# Mutating a minibinder against KhpA

The target was the bacterial RNA-binding protein KhpA.

Target sequence: MKSLTEYIARSLVEHPDEVDVREYRHGGRVTLELQVAKDDMGRVIGKGGRVANAIRNLLRVTAEREGLQVTLDVIEP

Starting binder: SSEEELKAAQLEVTKLIAESVAERYKKALKSKDPNEKVPIKIERISEDKYKVTMTEKKGRLLMIADFNEGVRNKPEDSEEWIPLEEFAKMLQ

The predicted pose of the binder on its target:
């Protein structure tokens, strides 16, 4: 799930070299922390959170196929 | 179903990526019409791969959204697929 989040974020942003994803796993729960350049925050969140929610939905469905729960946090730089 | 949910989620993310790439492509070409929409066609090639064709007045852009291997792009006048990150730098 880390690599998937990295690919999506890098595809959306103007500064792909500043994309950082950290994965924390605790039992069946996975937390992903996505950090992007300050100027790219709007691109990964989107209007009304639309982009972040689409990413969360894809991660949720992907994780469910593996029996995992996932949370995506977009971190301020 | 779970498969239907996955397909819908992948399509939505593919659409968002394509819109971002199209916006940056228009910027690089110095488009005079900021409201011009780029027609986008999405075709599922396999479980995790989507082919995206973006057509505008002077040509088209091909993109592969691969949820296992990453996104790649092919400008119309190129024979080579390049990573999106490299393609995005060319557009700046």
């Amino acid at each position: 799930m880390k690599s998937l989040t990295e690919y999506i974020a890098r595809s959306l942003v103007e500064h792909p070299d500043e994309v950082d994803v950290r994965e924390y796993r605790h039992g069946g729960r996975v937390t992903l922390e996505l950090q992007v350049a300050k100027d790219d925050m709007g691109r990964v969140i989107g209007k009304g959170g639309r982009v972040a929610n689409a990413i969360r939905n894809l991660l949720r469905v992907t994780a469910e196929r593996e029996g995992l729960q996932v949370t995506l946090d977009v971190i301020e730089p | 179903s779970s498969e239907e949910e996955l397909k819908a989620a992948q399509l939505e993310v593919t659409k968002l990526i394509a819109e971002s790439v199209a916006e940056r492509y228009k910027k690089a070409l110095k488009s005079k019409d900021p409201n011009e929409k780029v027609p986008i066609k999405i075709e599922r090639i396999s479980e995790d791969k989507y082919k995206v064709t973006m057509t505008e007045k002077k040509g088209r852009l091909l993109m592969i959204a691969d949820f296992n291997e990453g996104v790649r792009n092919k400008p119309e006048d190129s024979e080579e697929w390049i990573p999106l990150e490299e393609f995005a730098k060319m557009l700046q």

All structures and binding outcomes here were computed, not measured.

## Variant 1

The mutation was E to D at position 23, in the binder's first helix, where E23 formed a salt bridge with target R43. The score was essentially unchanged. D23 kept the bridge, so the shorter acid apparently reached far enough. The starting design remained the best design so far.

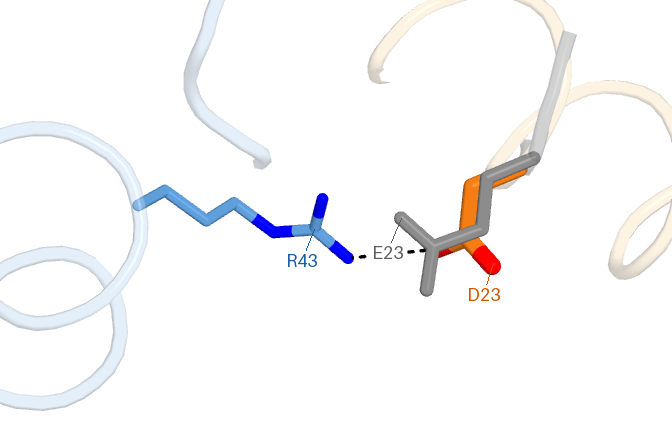
E to D at position 23 beside target R43, with the old side chain gray, the new one orange and the target blue. These views use one predicted model apiece and draw its polar contacts as dashes; the text follows the consensus of the predictions, so the two can differ.

## Variant 2

This variant combined N to D at position 68 with E to D at position 85. Binder loop residue N68 grazed target Y7, while E85, in the second helix, rested against target R10 and P16. The pair scored about level with the start and was dropped. Neither aspartate held a steady contact, suggesting that the old contacts contributed little.

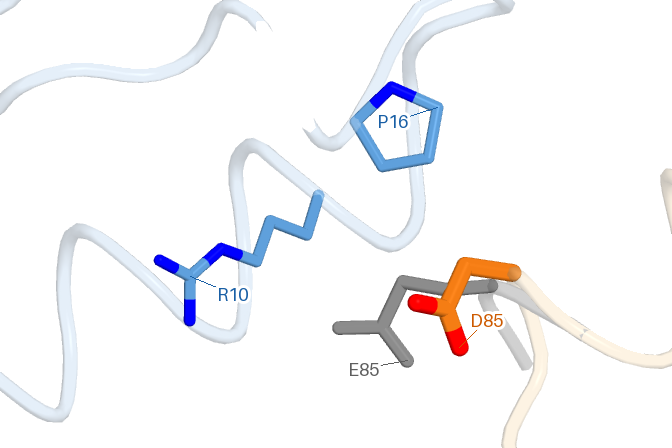
E to D at position 85, with target R10 and P16.

## Variant 3

V to K at position 71 replaced a fourth-strand valine that lay against target S11. It made little difference to the score and was not kept. K71 had no stable partner, and binder L84 and E85 lost target S11 and P16, respectively. Binder R24 gained target E14, and binder D66 made a backbone hydrogen bond to target Y7, perhaps compensating.

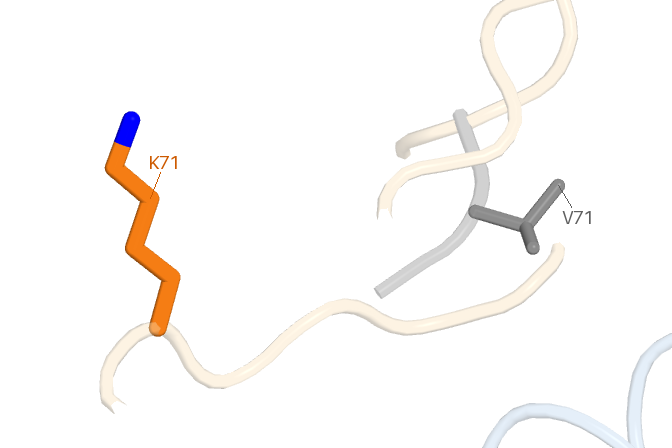
V to K at position 71, with the old binder overlaid on the new pose.

## Variant 4

Next came E to A at position 5 and E to P at position 85. E5, in the first helix, touched target V61 near the like-charged E64; E85 touched target R10 and P16. By the score, this was roughly a tie, so the start stayed. A5 retained target V61, P85 retained target R10, and binder V71 picked up target Y7. Removing the possible charge repulsion brought no evident benefit in this pairing.

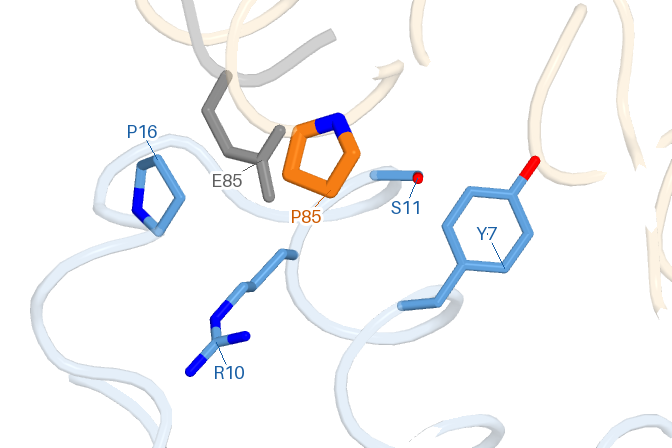
E to P at position 85, with target Y7, R10, S11 and P16.

## Variant 5

N to S at position 68 shortened the loop residue that brushed target Y7. The score hardly moved, and the mutation was left behind. S68 made no lasting contact, again suggesting that this light touch was dispensable.

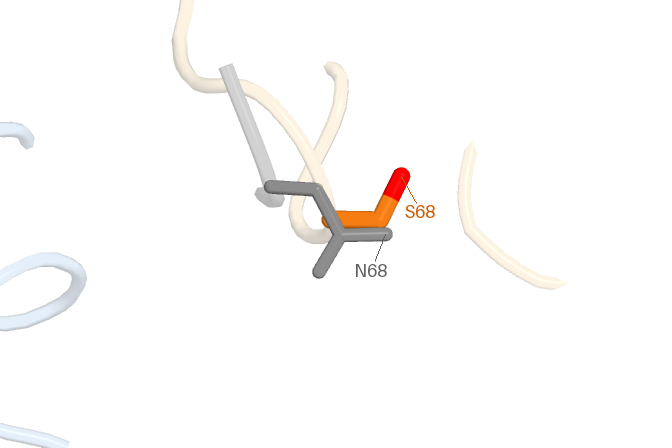
N to S at binder position 68.

## Variant 6

F to S at position 67 accompanied E to W at position 69. Loop residue F67 sat against target L4 and L58, while E69, on the fourth strand, only skimmed target Y7. The variant scored on a par with the start and was not adopted.

S67 lost its hold, but W69 covered target L4, Y7, I8 and L58, so one aromatic ring plausibly substituted for another. Among other shifts, the salt bridges from binder E23 and E47 to target R43 and R65 disappeared.

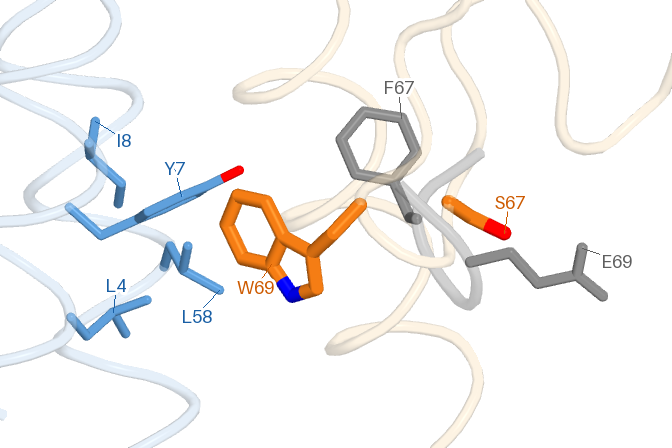
F to S at position 67 and E to W at position 69, with target L4, Y7, I8 and L58 and the old binder overlaid on the new pose.

## Variant 7

The first helix received V to Y at position 13 and I to Y at position 17. V13 had nestled among target I8, A54 and L58, and I17 against target S11 and L12. The result was inferior by the score and was discarded.

Y13 touched target I8, L12 and I55 and hydrogen-bonded to the I8 backbone, while Y17 kept only target S11. Binder L16 lost target V51, and binder S20 lost target L12. The bulky rings may have kept the helix from seating closely, though neither was tested alone.

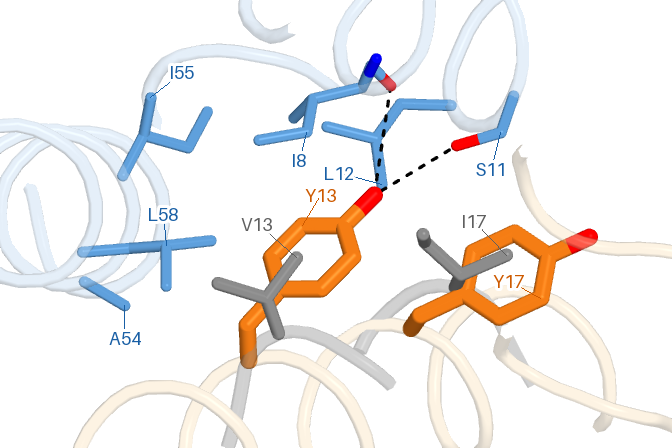
V to Y at position 13 and I to Y at position 17, with target I8, S11, L12, A54, I55 and L58.

## Variant 8

V to N at position 13 was paired with L to N at position 16. V13 contacted target I8, A54 and L58, and L16 contacted target V51. By the score, this variant was far inferior to the start, which stayed. No reliable binding pose emerged. A likely reason is that polar amides are costly to bury against a hydrophobic surface offering few hydrogen-bond partners.

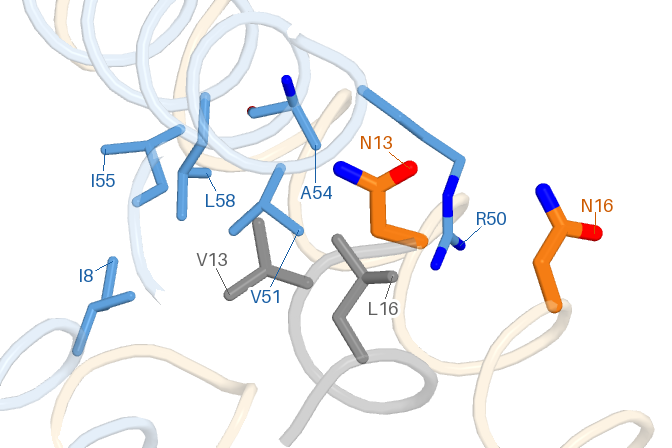
V to N at position 13 and L to N at position 16, overlaid on the earlier pose with target I8, R50, V51, A54, I55 and L58.

## Variant 9

The mutations were L to Q at position 16 and N to I at position 68, where the old residues leaned on target V51 and grazed target Y7, respectively. The variant proved far inferior by the score and was rejected. Its placement was too uncertain to assign contacts. Since position 68 had tolerated aspartate and serine, losing the hydrophobic L16 was the likelier cause, although isoleucine could also have hurt.

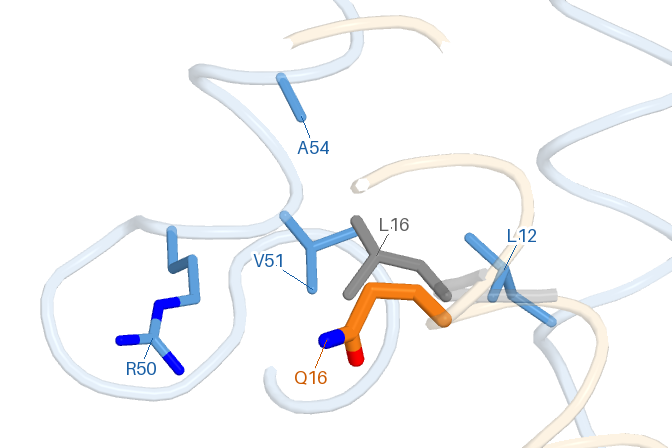
L to Q at position 16, with target L12, R50, V51 and A54.

## Variant 10

E to D at position 3 came with K to G at position 30. E3, early in the first helix, formed a salt bridge with target R65; loop residue K30 had no steady target contact. Superior by the score, this became the best design so far.

D3 only brushed target R65, and G30 had no regular partner. Elsewhere, binder S1 hydrogen-bonded to the backbone of target V61, and binder E85 formed a salt bridge with target R10. Those contacts or a more relaxed glycine loop may have helped, but neither mutation could be credited separately.

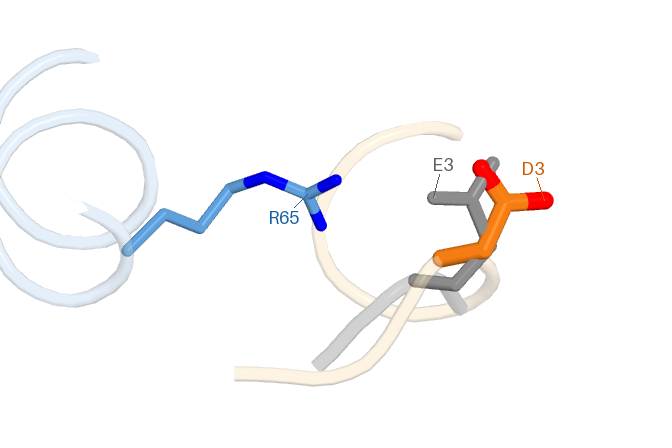
E to D at position 3, with target R65.

## Variant 11

On that new background came L to K at position 6 and D to N at position 66. L6, in the first helix, lay against target V61 and R65; D66, on the third strand, made a backbone hydrogen bond to target Y7. The score stayed about the same, and neither was retained.

K6 still touched target V61 but put positive charge near target R65, and the two bonds gained in variant 10 vanished as other contacts formed. N66 kept the backbone bond. Lysine's long hydrocarbon stem probably replaced some of leucine's packing.

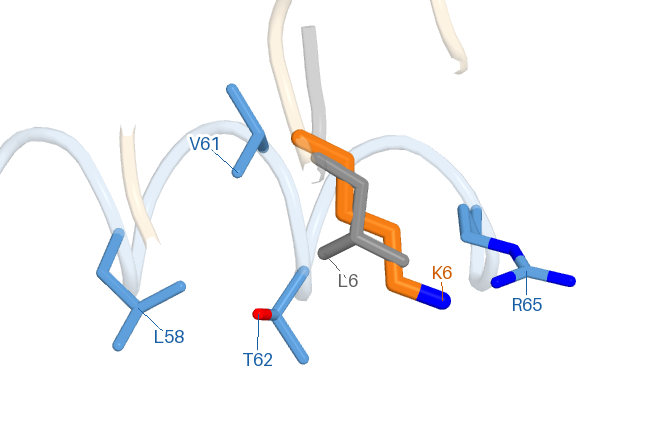
L to K at position 6, with target L58, V61, T62 and R65.

## Variant 12

This variant carried I to L at position 17 and V to I at position 71. I17 touched target S11 and L12, and V71 now touched target Y7. It roughly matched the best design so far by the score, without replacing it. L17 preserved both contacts, while I71 skimmed target Y7 and S11. Binder S20 lost its hydrogen bond to target L12, but similar hydrophobic packing apparently sufficed.

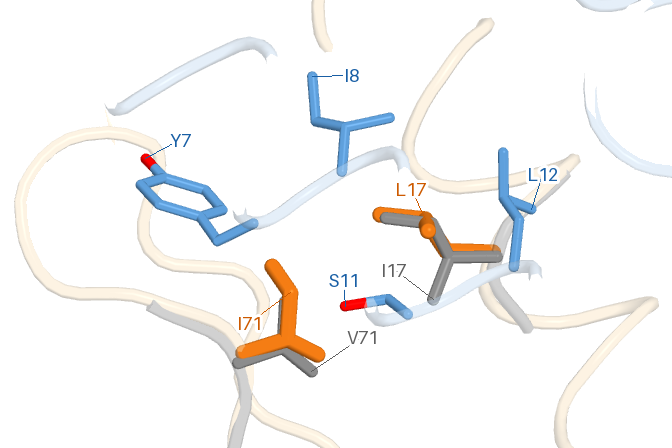
I to L at position 17 and V to I at position 71, with target Y7, I8, S11 and L12.

## Variant 13

E to K at position 69 and N to Y at position 73 changed fourth-strand residues that lacked steady target contacts. The combination was superior by the score, and both were carried forward. K69 lightly touched target Y7, Y73 grazed target S11, and binder L84 gained packing against target R10. These modest contacts did not clearly explain the gain.

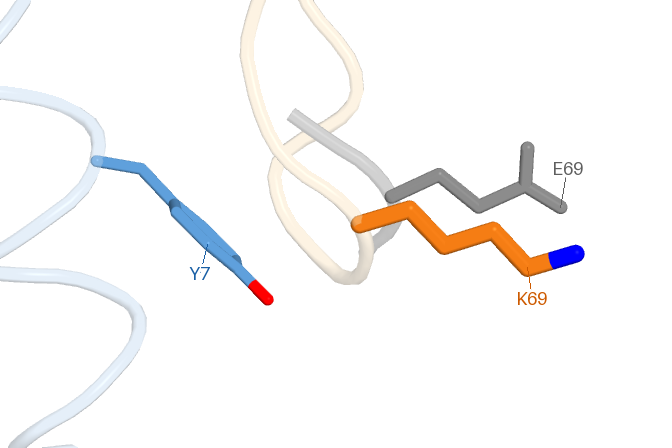
E to K at position 69, with target Y7.

## Variant 14

R to V at position 24 was combined with N to M at position 68. R24, in the first helix, hydrogen-bonded to the backbone of target S11 and V13 and lay against target R43 despite their like charges. N68 brushed target Y7. The score placed this variant as far inferior to the best design so far, and it was dropped.

Neither new residue held a target contact, and binder E47 and L84 lost target R65 and R10, respectively. Valine's side chain cannot donate hydrogen bonds to backbone carbonyls, making the loss of R24 the likely cause. Still, as in variant 9, a hydrophobic residue at position 68 could have contributed.

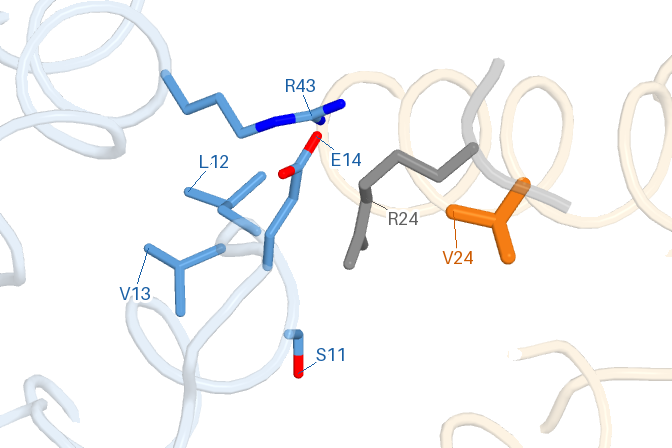
R to V at position 24, with target S11, L12, V13, E14 and R43.

## Variant 15

E to F at position 56 altered a second-strand residue with no persistent target contact. This mutation was superior by the score and joined the best design so far. F56 did not engage the target either, and binder E47 lost its salt bridge with target R65. The contacts did not explain the improvement; an effect on the binder's own fold was one possibility.

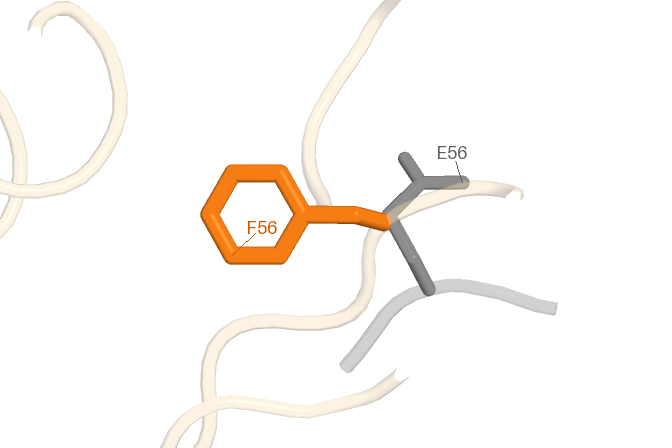
E to F at binder position 56.

## Variant 16

The first helix received E to N at position 5 and Q to M at position 10. E5 now formed a salt bridge with target R60, touched target V61 and sat near target E64; Q10 grazed target L58. With no real change in the score, neither was kept. N5 retained only target V61, and M10 still just brushed target L58. Losing an attraction and a repulsion together may have evened out.

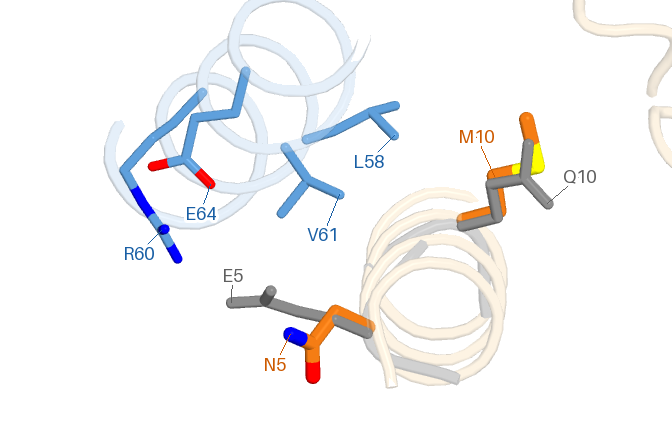
E to N at position 5 and Q to M at position 10, with target L58, R60, V61 and E64.

## The final design and what the predictions favor

Variant 15 was the overall best, far superior to the start by the score, with a confidently predicted interface. It carried D3, G30, F56, K69 and Y73, and in its final model D3 formed a salt bridge with target R65.

Final binder: SSDEELKAAQLEVTKLIAESVAERYKKALGSKDPNEKVPIKIERISEDKYKVTMTFKKGRLLMIADFNKGVRYKPEDSEEWIPLEEFAKMLQ

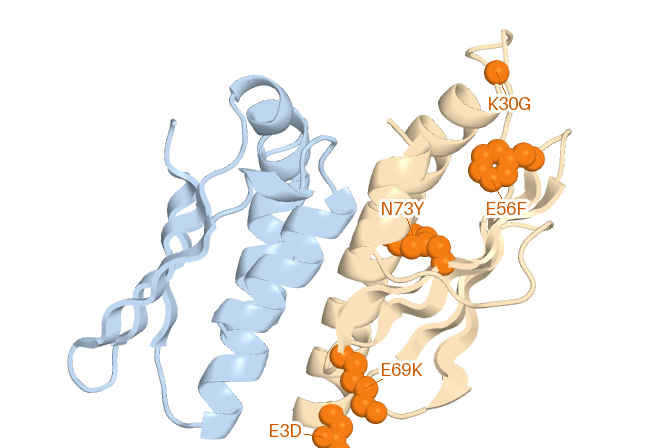
The final complex, with the target pale blue, the binder pale orange and side chains that differ from the start as orange spheres.

The predictions favor a binder helix that lays aliphatic side chains along KhpA's helical surface: L6 against target V61, A9 against target L58, V13 among target I8, A54 and L58, L16 against target V51, and isoleucine or leucine at position 17 against target S11 and L12. Beside it, they favor an aromatic ring over target L4 and L58, supplied by binder F67 or, in its absence, W69.

Around this core, the models favor keeping binder R24 hydrogen-bonded to the target backbone. Acids at binder positions 3, 5, 19 and 23 paired with target R65, R60, R50 and R43, respectively, although several such bridges came and went with little effect. The predicted gains came from mutations at the rim or away from the target, for reasons the contacts left unclear.

The predictions argue against paired tyrosines at binder positions 13 and 17, polar amides at 13 and 16, removing R24, and possibly hydrophobic residues at 68. Each warning rests on double mutations, so the individual contributions remain uncertain.